A binder to this site has to cover a hydrophobic patch of isoleucine and aromatic side chains while accommodating the acidic residues and exposed backbone beside it. The target is an inhibitor I9 domain-containing protein from Tulasnella calospora MUT 4182, and the binder is a nanobody. Every structure and binding outcome here is computed rather than measured.

Target sequence: MSTTGTPTAPRGDGSANYIVVFKTNATQDEISSFIRGVKDQGATVNHTYTNAFKGFSAMMKPAHMRSLREHNIIEYIEPDQIVTISPANPTPQAAEPQK

Starting nanobody: DVQLVESGGGLVQAGGSLRVSCAASGRPVSDLDMGWFRQAPGKEREFVAAIRGRRGYTYYADSVKGRFTISRDSAKNTVYLQMNSLKPEDTAVYYCAAAPRLNVLLALKAGGYAYWGQGTQVTVSS

A model of the two together, with the target as the first chain:
């Protein structure tokens, strides 16, 4: 269970958190219908995004995620959690991210 | 290690255009998620644009959509921000940022990036 090596720790049913990104030409009606269908198939939608990109985050099984990736309004799907880059030796100079 | 050097900032009149550049070293830009952030005096640094991964997916803050274009040139290992229809509120220091692998949510946040340039000043006069 804890040894899966996936980017997201699995829940008890193997579900993981994903970010689903819609194509820029996806309409609000298409997006709303899509999200309703995802919920009906058992995914838990965590958040919807409408600013810099159109998309949502949801917990779902990997097989469900793979089936969604093929849909014509989906640009791509990726894990919600990524291994944080931990710079072991960040430069001590005035790098803005350190503040 | 990745090093980033911004250039191309300057003074421009409102309605004008300017291109800023971010020369990267240490890794190919096609292997990086890269973004532009800006910070005006007294304000927090804000996301401007990002280009991610080998596919080069692009993202823009709503305030710059339709006016700014992020692009990259693998031969020069450089990322560009073409800024058109500039407004005085675009005045800021523009920072280039990079990380080897982000997701879209992390790519929109300054805290997701590991490497930063020193910034280049863009000033838009009325």
């Amino acid at each position: 269970m804890s040894t899966t090596g996936t980017p997201t720790a699995p829940r008890g049913d193997g579900s993981a958190n994903y970010i689903v990104v819609f194509k820029t030409n996806a309409t609000q009606d298409e997006i709303s219908s899509f999200i309703r269908g995802v919920k009906d198939q058992g995914a838990t939608v965590n958040h919807t995004y409408t600013n810099a990109f159109k998309g949502f985050s949801a917990m779902m099984k990997p097989a469900h995620m793979r089936s969604l990736r093929e849909h014509n309004i989906i640009e791509y799907i990726e894990p919600d959690q990524i291994v944080t880059i931990s710079p072991a030796n960040p430069t001590p100079q005035a790098a803005e991210p350190q503040k | 290690d990745v090093q980033l050097v911004e250039s191309g900032g300057g003074l421009v009149q409102a309605g004008g255009s300017l291109r800023v550049s971010c020369a990267a070293s240490g890794r190919p830009v096609s292997d990086l998620d890269m973004g532009w952030f800006r910070q005006a005096p007294g304000k927090e640094r804000e996301f401007v644009a990002a280009i991610r991964g080998r596919r080069g997916y692009t993202y823009y803050a709503d305030s710059v959509k339709g006016r700014f274009t992020i692009s990259r040139d693998s031969a020069k290992n450089t990322v560009y921000l073409q800024m058109n229809s500039l407004k005085p509120e675009d005045t800021a220091v523009y920072y280039c940022a990079a990380a080897p692998r982000l997701n879209v949510l992390l790519a929109l946040k300054a805290g997701g990036y590991a490497y930063w340039g020193q910034g280049t000043q863009v000033t838009v006069s009325s």

Numbering is sequential along each chain, not by an antibody scheme. In the starting model, the binder's CDR3 lays Val104, Leu105 and Leu108 over a patch formed by target Ile19, Tyr49, Ala52 and Phe53. CDR2 meets the strand carrying target Glu75, Tyr76 and Glu78. Each round edits the working design, the best so far.

## Round 1

Tyr57→Ile/Leu106→Ile is predicted to be unfavorable for binding, and the starting design stays. Tyr57 in CDR2 rests against target Glu75 and Tyr76, and Leu106 in CDR3 against target Ile82. The variant has no reliable pose, so the cost of losing the ring cannot be separated from that of reshaping residue 106.

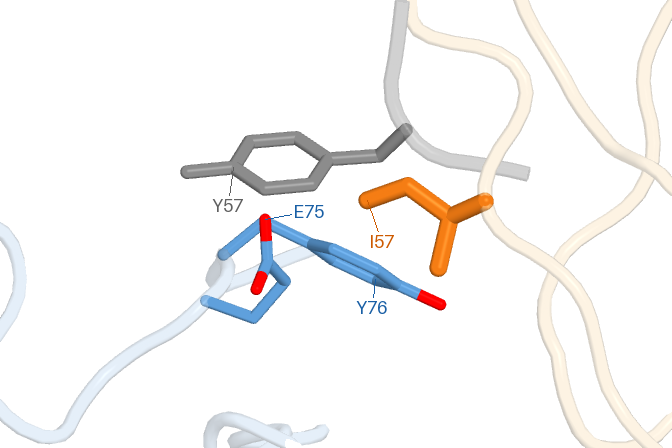
Tyr57→Ile beside target Glu75 and Tyr76, with the old side chain gray, the new one orange and target residues blue. Here and below, any dashes link polar atoms that lie close in one sampled model; the text follows the consensus of the predictions, so the two can differ.

## Round 2

Modelling Arg52→Tyr/Val104→Thr suggests much poorer binding, and the pair is dropped. Arg52 in CDR2 forms a salt bridge with target Glu78 and a hydrogen bond to target Tyr76, while Val104 sits on target Ile19 and Phe53. The variant cannot be placed with confidence. Either the lost charge or a hydroxyl on the hydrophobic patch could be responsible.

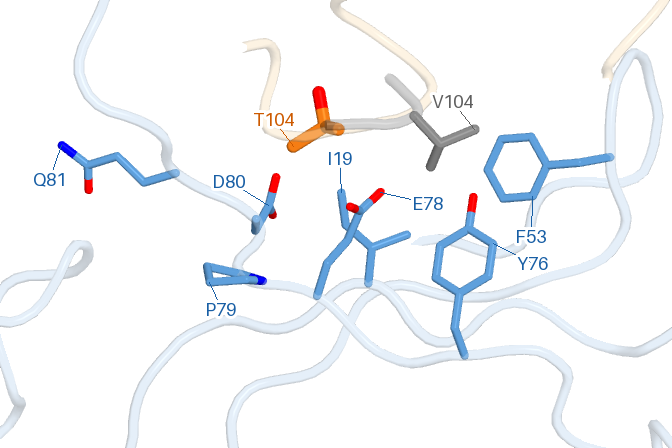
Val104→Thr laid onto the earlier pose, near target Ile19, Phe53 and Glu78.

## Round 3

All told, the Leu106→Pro variant is predicted to bind far more weakly, and is set aside. Leucine's contact with target Ile82 gives way to no dependable pose at all. Proline removes a backbone NH and restricts the chain, which may distort the neighboring hydrophobic residues of CDR3.

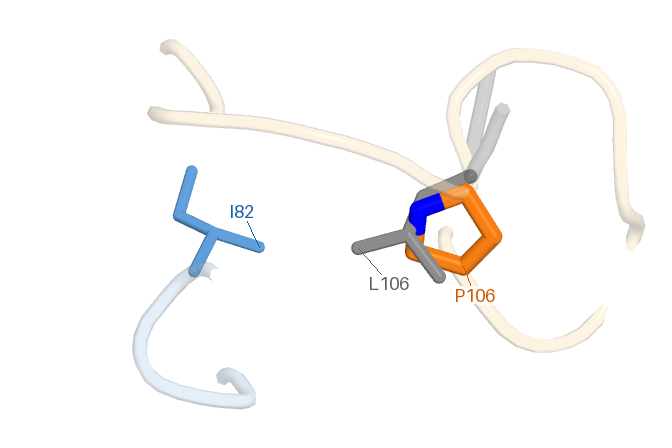
Leu106→Pro laid onto the earlier pose, beside target Ile82.

## Round 4

For Leu106→Gln, the predicted change in binding is an increase, and this becomes the working design. The pose shifts, and glutamine only grazes target Gln81 where leucine lay against Ile82. The contacts do not explain the gain, though a flexible polar side chain may suit a partly exposed position.

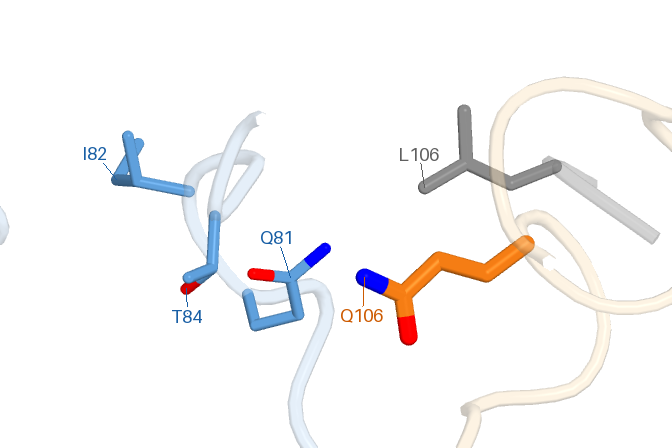
Leu106→Gln near target Gln81, Ile82 and Thr84.

## Round 5

Between the working design and Gly53→Ser/Ala114→Ser, the better predicted binder is the variant, so both serines are kept. Neither position, in CDR2 and CDR3 respectively, holds a steady target contact before or after. The binder resettles, however: its Arg54 now lies against target Tyr76 and Glu78, and its Tyr57 hydrogen-bonds to target Glu75. The effect seems indirect, perhaps through loop shape, and cannot be assigned to one serine.

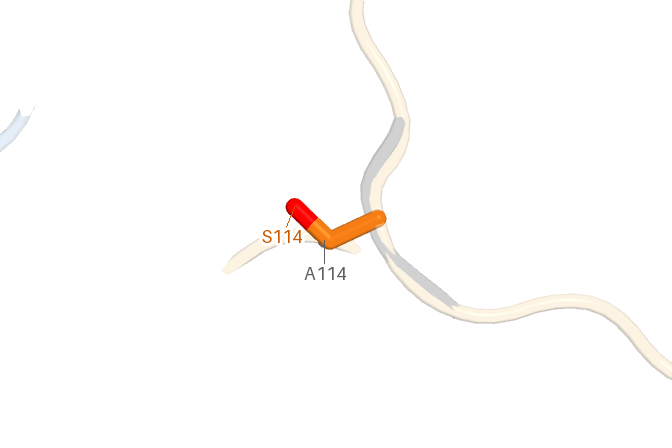
Ala114→Ser, with the old binder laid onto the new pose and no target residue close enough to draw.

## Round 6

Introducing Tyr57→Ala/Leu105→Phe is expected to lower binding sharply, and the working design stands. Alanine cannot replace the tyrosine's hydrogen bond to target Glu75 or its cover of target Tyr76. Phenylalanine may crowd the space that Leu105 fills between target Ile19, Tyr49 and Phe53. With no trustworthy pose, both remain conjectures.

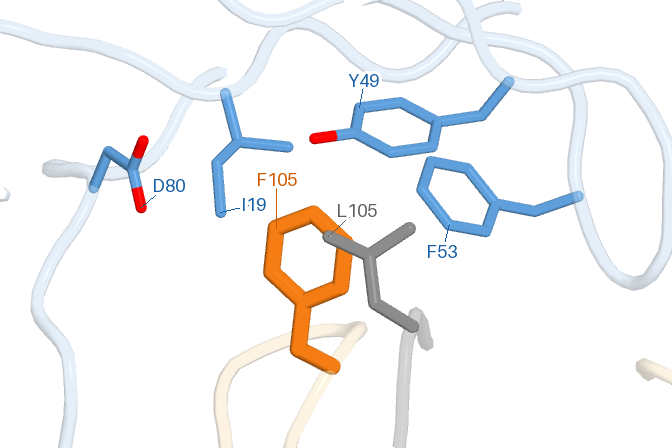
Leu105→Phe among target Ile19, Tyr49 and Phe53.

## Round 7

Tyr57→Ala/Tyr59→Phe is predicted to be strongly unfavorable, and is not kept. Ala57 loses steady contact with target Glu75 and Tyr76. Phe59, also in CDR2, still meets target Phe53 but lacks the hydroxyl that bonded to target Tyr76. In the shifted pose the binder's Arg54 also leaves that tyrosine, so the pair appears to loosen CDR2 from the strand.

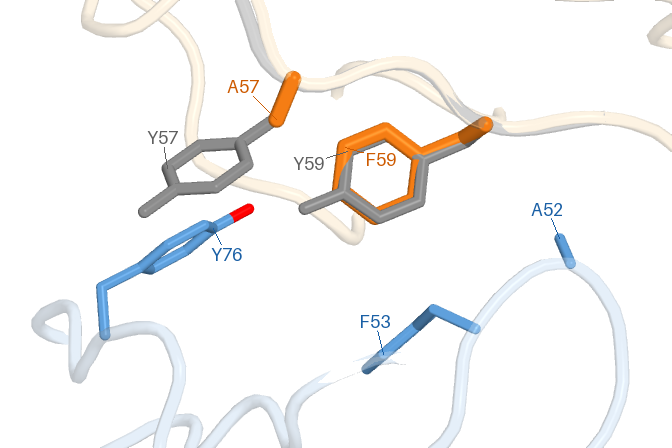
Tyr57→Ala/Tyr59→Phe near target Ala52, Phe53 and Tyr76, with the old binder laid onto the new pose.

## Round 8

Modelling Tyr59→Asn/Gly112→Ser suggests better binding, and the pair enters the working design. Residue 59 trades its contacts with target Phe53 and Tyr76 for a hydrogen bond to the backbone of target Ala52, a natural job for a short amide. Residue 112 in CDR3 has no steady contact in either form.

As the pose moves, the binder's Arg54 gains a hydrogen bond to the backbone of target Ile77, and its Arg101 settles on target Ile82. Arg54's packing on target Glu78 is lost, as are the hydrogen bonds from Arg52 to target Tyr76 and from Tyr57 to target Glu75. The backbone bonds may outweigh these losses, but neither edit is tested alone.

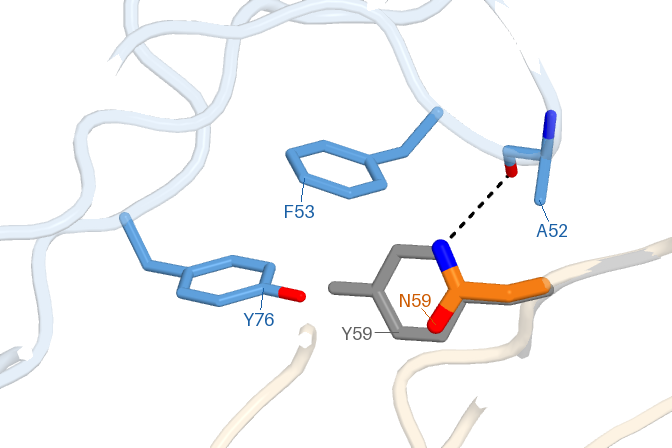
Tyr59→Asn near target Ala52, Phe53 and Tyr76, with the old binder laid onto the new pose.

## Round 9

Overall, the Gln106→Val variant is predicted to bind much more weakly, so glutamine stays. By now it just brushes target Ile82, and valine, in a shifted pose, makes no steady contact. So small a loss hardly explains the result. Valine, isoleucine and proline all restrict the backbone more than leucine or glutamine, so loop conformation may be what matters here.

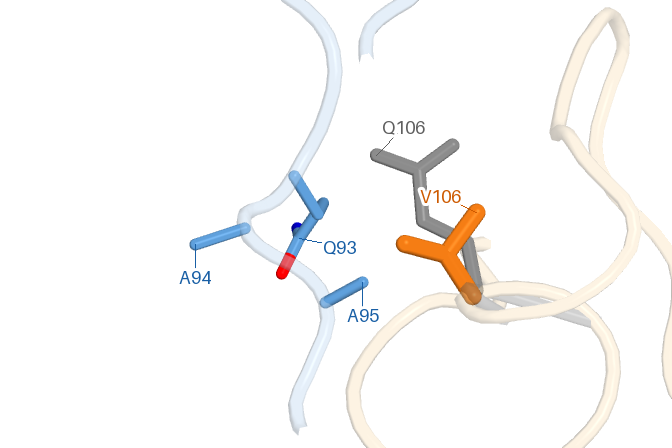
Gln106→Val near target Gln93, Ala94 and Ala95, with the old binder laid onto the new pose.

## Round 10

For Gly111→Leu, the predicted change in binding is essentially none, and the working design keeps glycine. This CDR3 residue only skims target Glu96, and leucine finds no lasting partner, as might be expected at the margin of an interface.

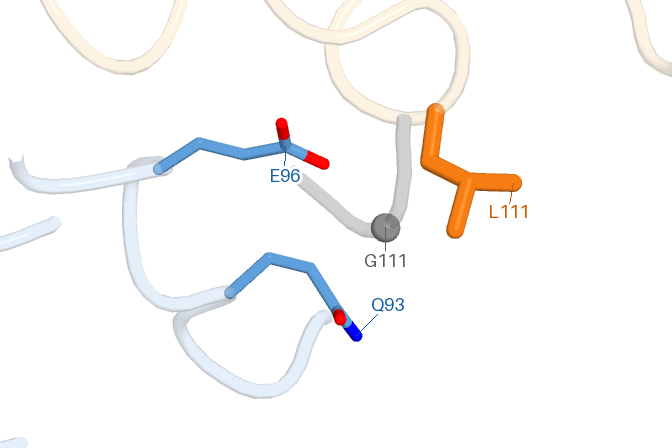
Gly111→Leu near target Gln93 and Glu96.

## Round 11

Between the working design and Val104→Thr, the working design is by far the better predicted binder, and is retained. Threonine keeps valine's contact with target Phe53 and its backbone bond to target Glu78, and adds hydrogen bonds to target Tyr76 and Glu78. But it loses target Ile19, and the pose shifts. The binder's Arg54 gives up its bonds to target Ile77 and Glu78, and Arg101 leaves target Ile82. The two side chains are similar in size, so polarity is the likely problem: the new hydrogen bonds apparently do not repay the lost packing.

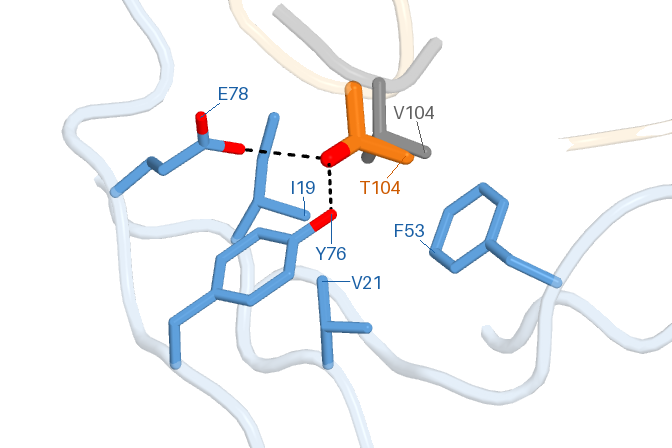
Val104→Thr among target Ile19, Val21, Phe53, Tyr76 and Glu78.

## Round 12

Introducing Tyr57→Trp/Pro100→Ile is expected to lower binding, and neither edit is kept. Tryptophan retains tyrosine's contact with target Tyr76 but not Glu75, while residue 100 in CDR3 makes no steady contact either way. In the altered pose, the binder's Arg54 loses its hold on target Tyr76, Ile77 and Glu78. The larger ring may displace it, or removing proline may reshape CDR3.

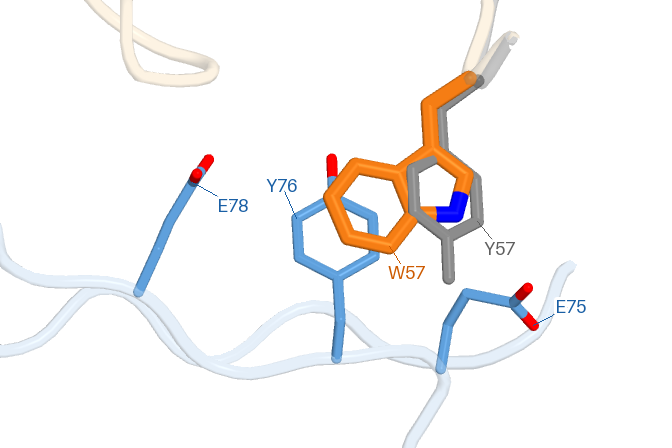
Tyr57→Trp near target Glu75, Tyr76 and Glu78, with the old binder laid onto the new pose.

## Round 13

Val104→Glu/Gln106→Lys is predicted to be highly unfavorable, and is discarded. No credible pose emerges. Glutamate would put a charge on target Ile19 and Phe53, close to the acidic target Glu78, which fits the apparent dislike of polarity at 104. Lysine replaces a residue that scarcely reaches target Ile82, and its share is unknown.

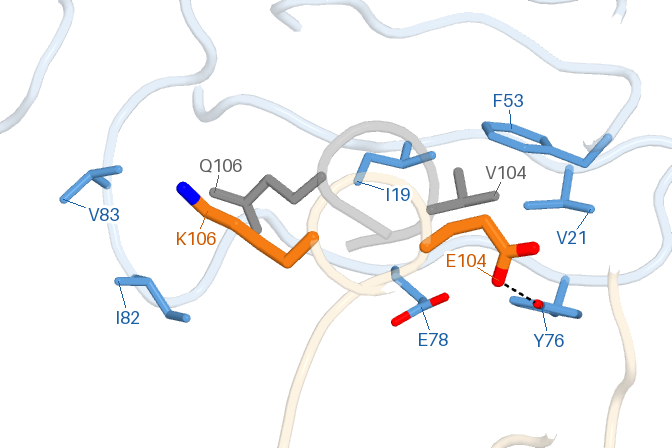
Val104→Glu/Gln106→Lys near target Ile19, Phe53, Glu78 and Ile82.

## Round 14

Modelling Arg54→Phe/Asn103→Asp suggests far poorer binding, leaving the working design unchanged. Phe54 lies against target Tyr76 and Glu78 but cannot make arginine's salt bridge or its bond to the backbone of target Ile77. Asn103 in CDR3 hydrogen-bonds to the backbone of target Pro79 and Asp80. Aspartate bonds to that of target Gln81 instead, with its charge close to Asp80. The pose shifts, and the binder's Asn59 and Arg101 lose their contacts too. Both edits make the binder more negative against an acidic surface, a plausible shared cause.

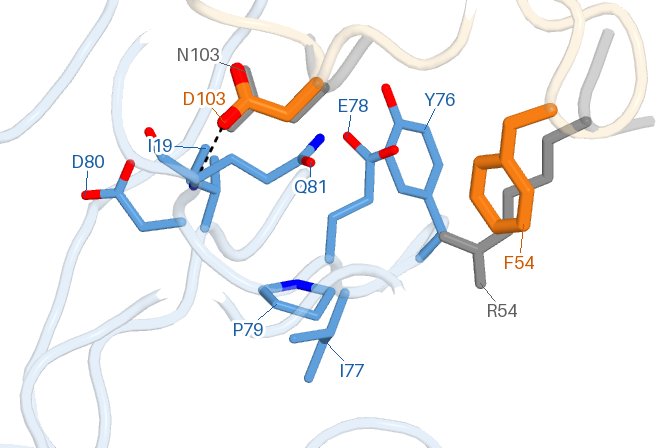
Arg54→Phe/Asn103→Asp along target Tyr76 through Gln81, with Ile19 nearby.

## Round 15

All told, the Leu108→Lys variant is predicted to bind far more weakly, so leucine remains. Leucine covers target Ala52 and Phe53, whereas lysine keeps only Phe53. With the shift in pose, the binder's Asn59 loses its bond to target Ala52, and Arg54 loses its contact with target Tyr76 and its salt bridge. A charged tip probably suits this hydrophobic rim poorly.

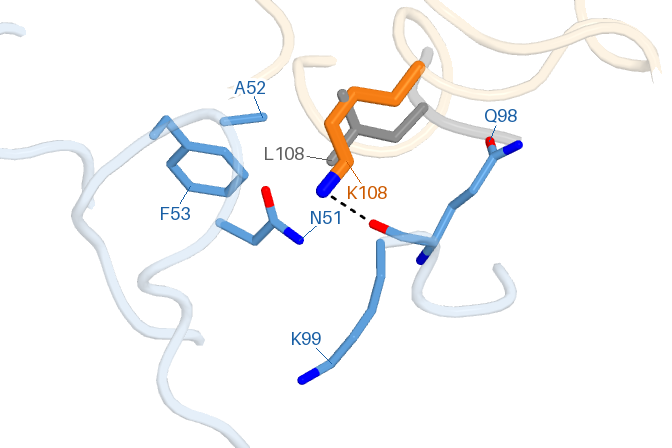
Leu108→Lys near target Asn51, Ala52 and Phe53.

## Round 16

For Asn103→Gly/Leu108→Ile, the predicted change in binding is a large decrease, and the pair is dropped. Isoleucine preserves the contacts with target Ala52 and Phe53. Glycine merely grazes target Glu78, giving up asparagine's bonds to the target backbone and its packing on target Ile19 and Ile82. The binder moves: Arg52 regains its bond to target Tyr76, but Arg54 loses target Ile77 and Arg101 loses target Ile82. The contacts point toward position 103, although the edits are not separated.

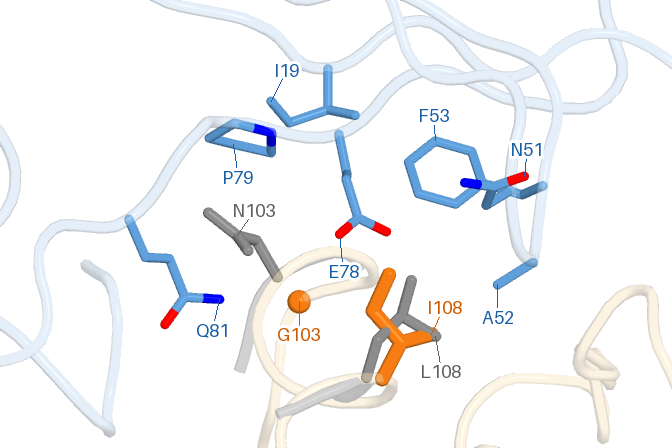
Asn103→Gly/Leu108→Ile near target Ile19, Ala52, Phe53, Glu78 and Pro79.

## Round 17

Between the working design and Ala110→Pro/Gly111→Arg, neither is clearly the better predicted binder, so the working design stays. The pose shifts and glycine's faint contact with target Glu96 disappears, with neither new residue engaging the target steadily. This stretch of CDR3 again seems tolerant.

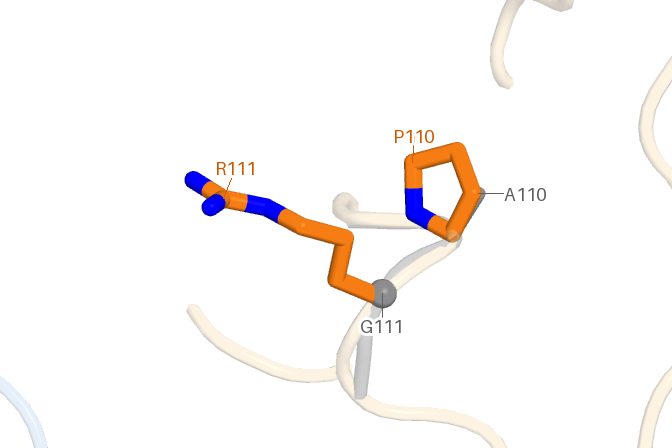
Ala110→Pro/Gly111→Arg, with the old binder laid onto the new pose and no target residue close enough to draw.

## What the target wants

The best design comes from round 8 and carries Gly53→Ser/Tyr59→Asn/Leu106→Gln/Gly112→Ser/Ala114→Ser. It is predicted to bind far better than the start, with a confidently modelled interface.

Final nanobody: DVQLVESGGGLVQAGGSLRVSCAASGRPVSDLDMGWFRQAPGKEREFVAAIRSRRGYTNYADSVKGRFTISRDSAKNTVYLQMNSLKPEDTAVYYCAAAPRLNVLQALKAGSYSYWGQGTQVTVSS

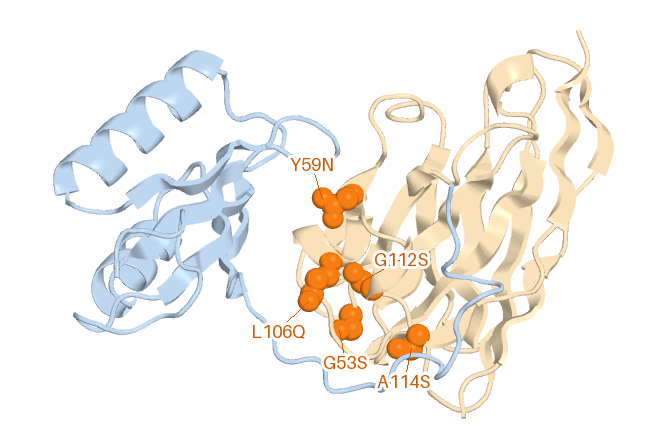
The final complex, with the target pale blue, the binder pale orange and side chains that differ from the start as orange spheres.

The predictions favor aliphatic side chains at binder positions 104, 105 and 108, covering target Ile19, Tyr49, Ala52 and Phe53. Single edits support this at 104 and 108, while the case for Leu105 rests on its contacts and one paired edit.

Around that core, they favor arginines at binder positions 52 and 54 to pair with target Glu78, and tyrosine at 57 against target Glu75 and Tyr76. Neutral amides at 59 and 103 bond to the target backbone at Ala52 and at Pro79 and Asp80. All of these preferences come from paired edits and are less certain. Binder Arg101 adds packing on target Ile82, and framework Asp62 and Arg45 contact the site's edges.

Glutamine is the best residue tried at binder position 106, and 110 and 111 appear permissive. The predictions argue against polar or charged groups on the hydrophobic patch, proline or β-branching at 106, and added negative charge near target Glu78 and Asp80.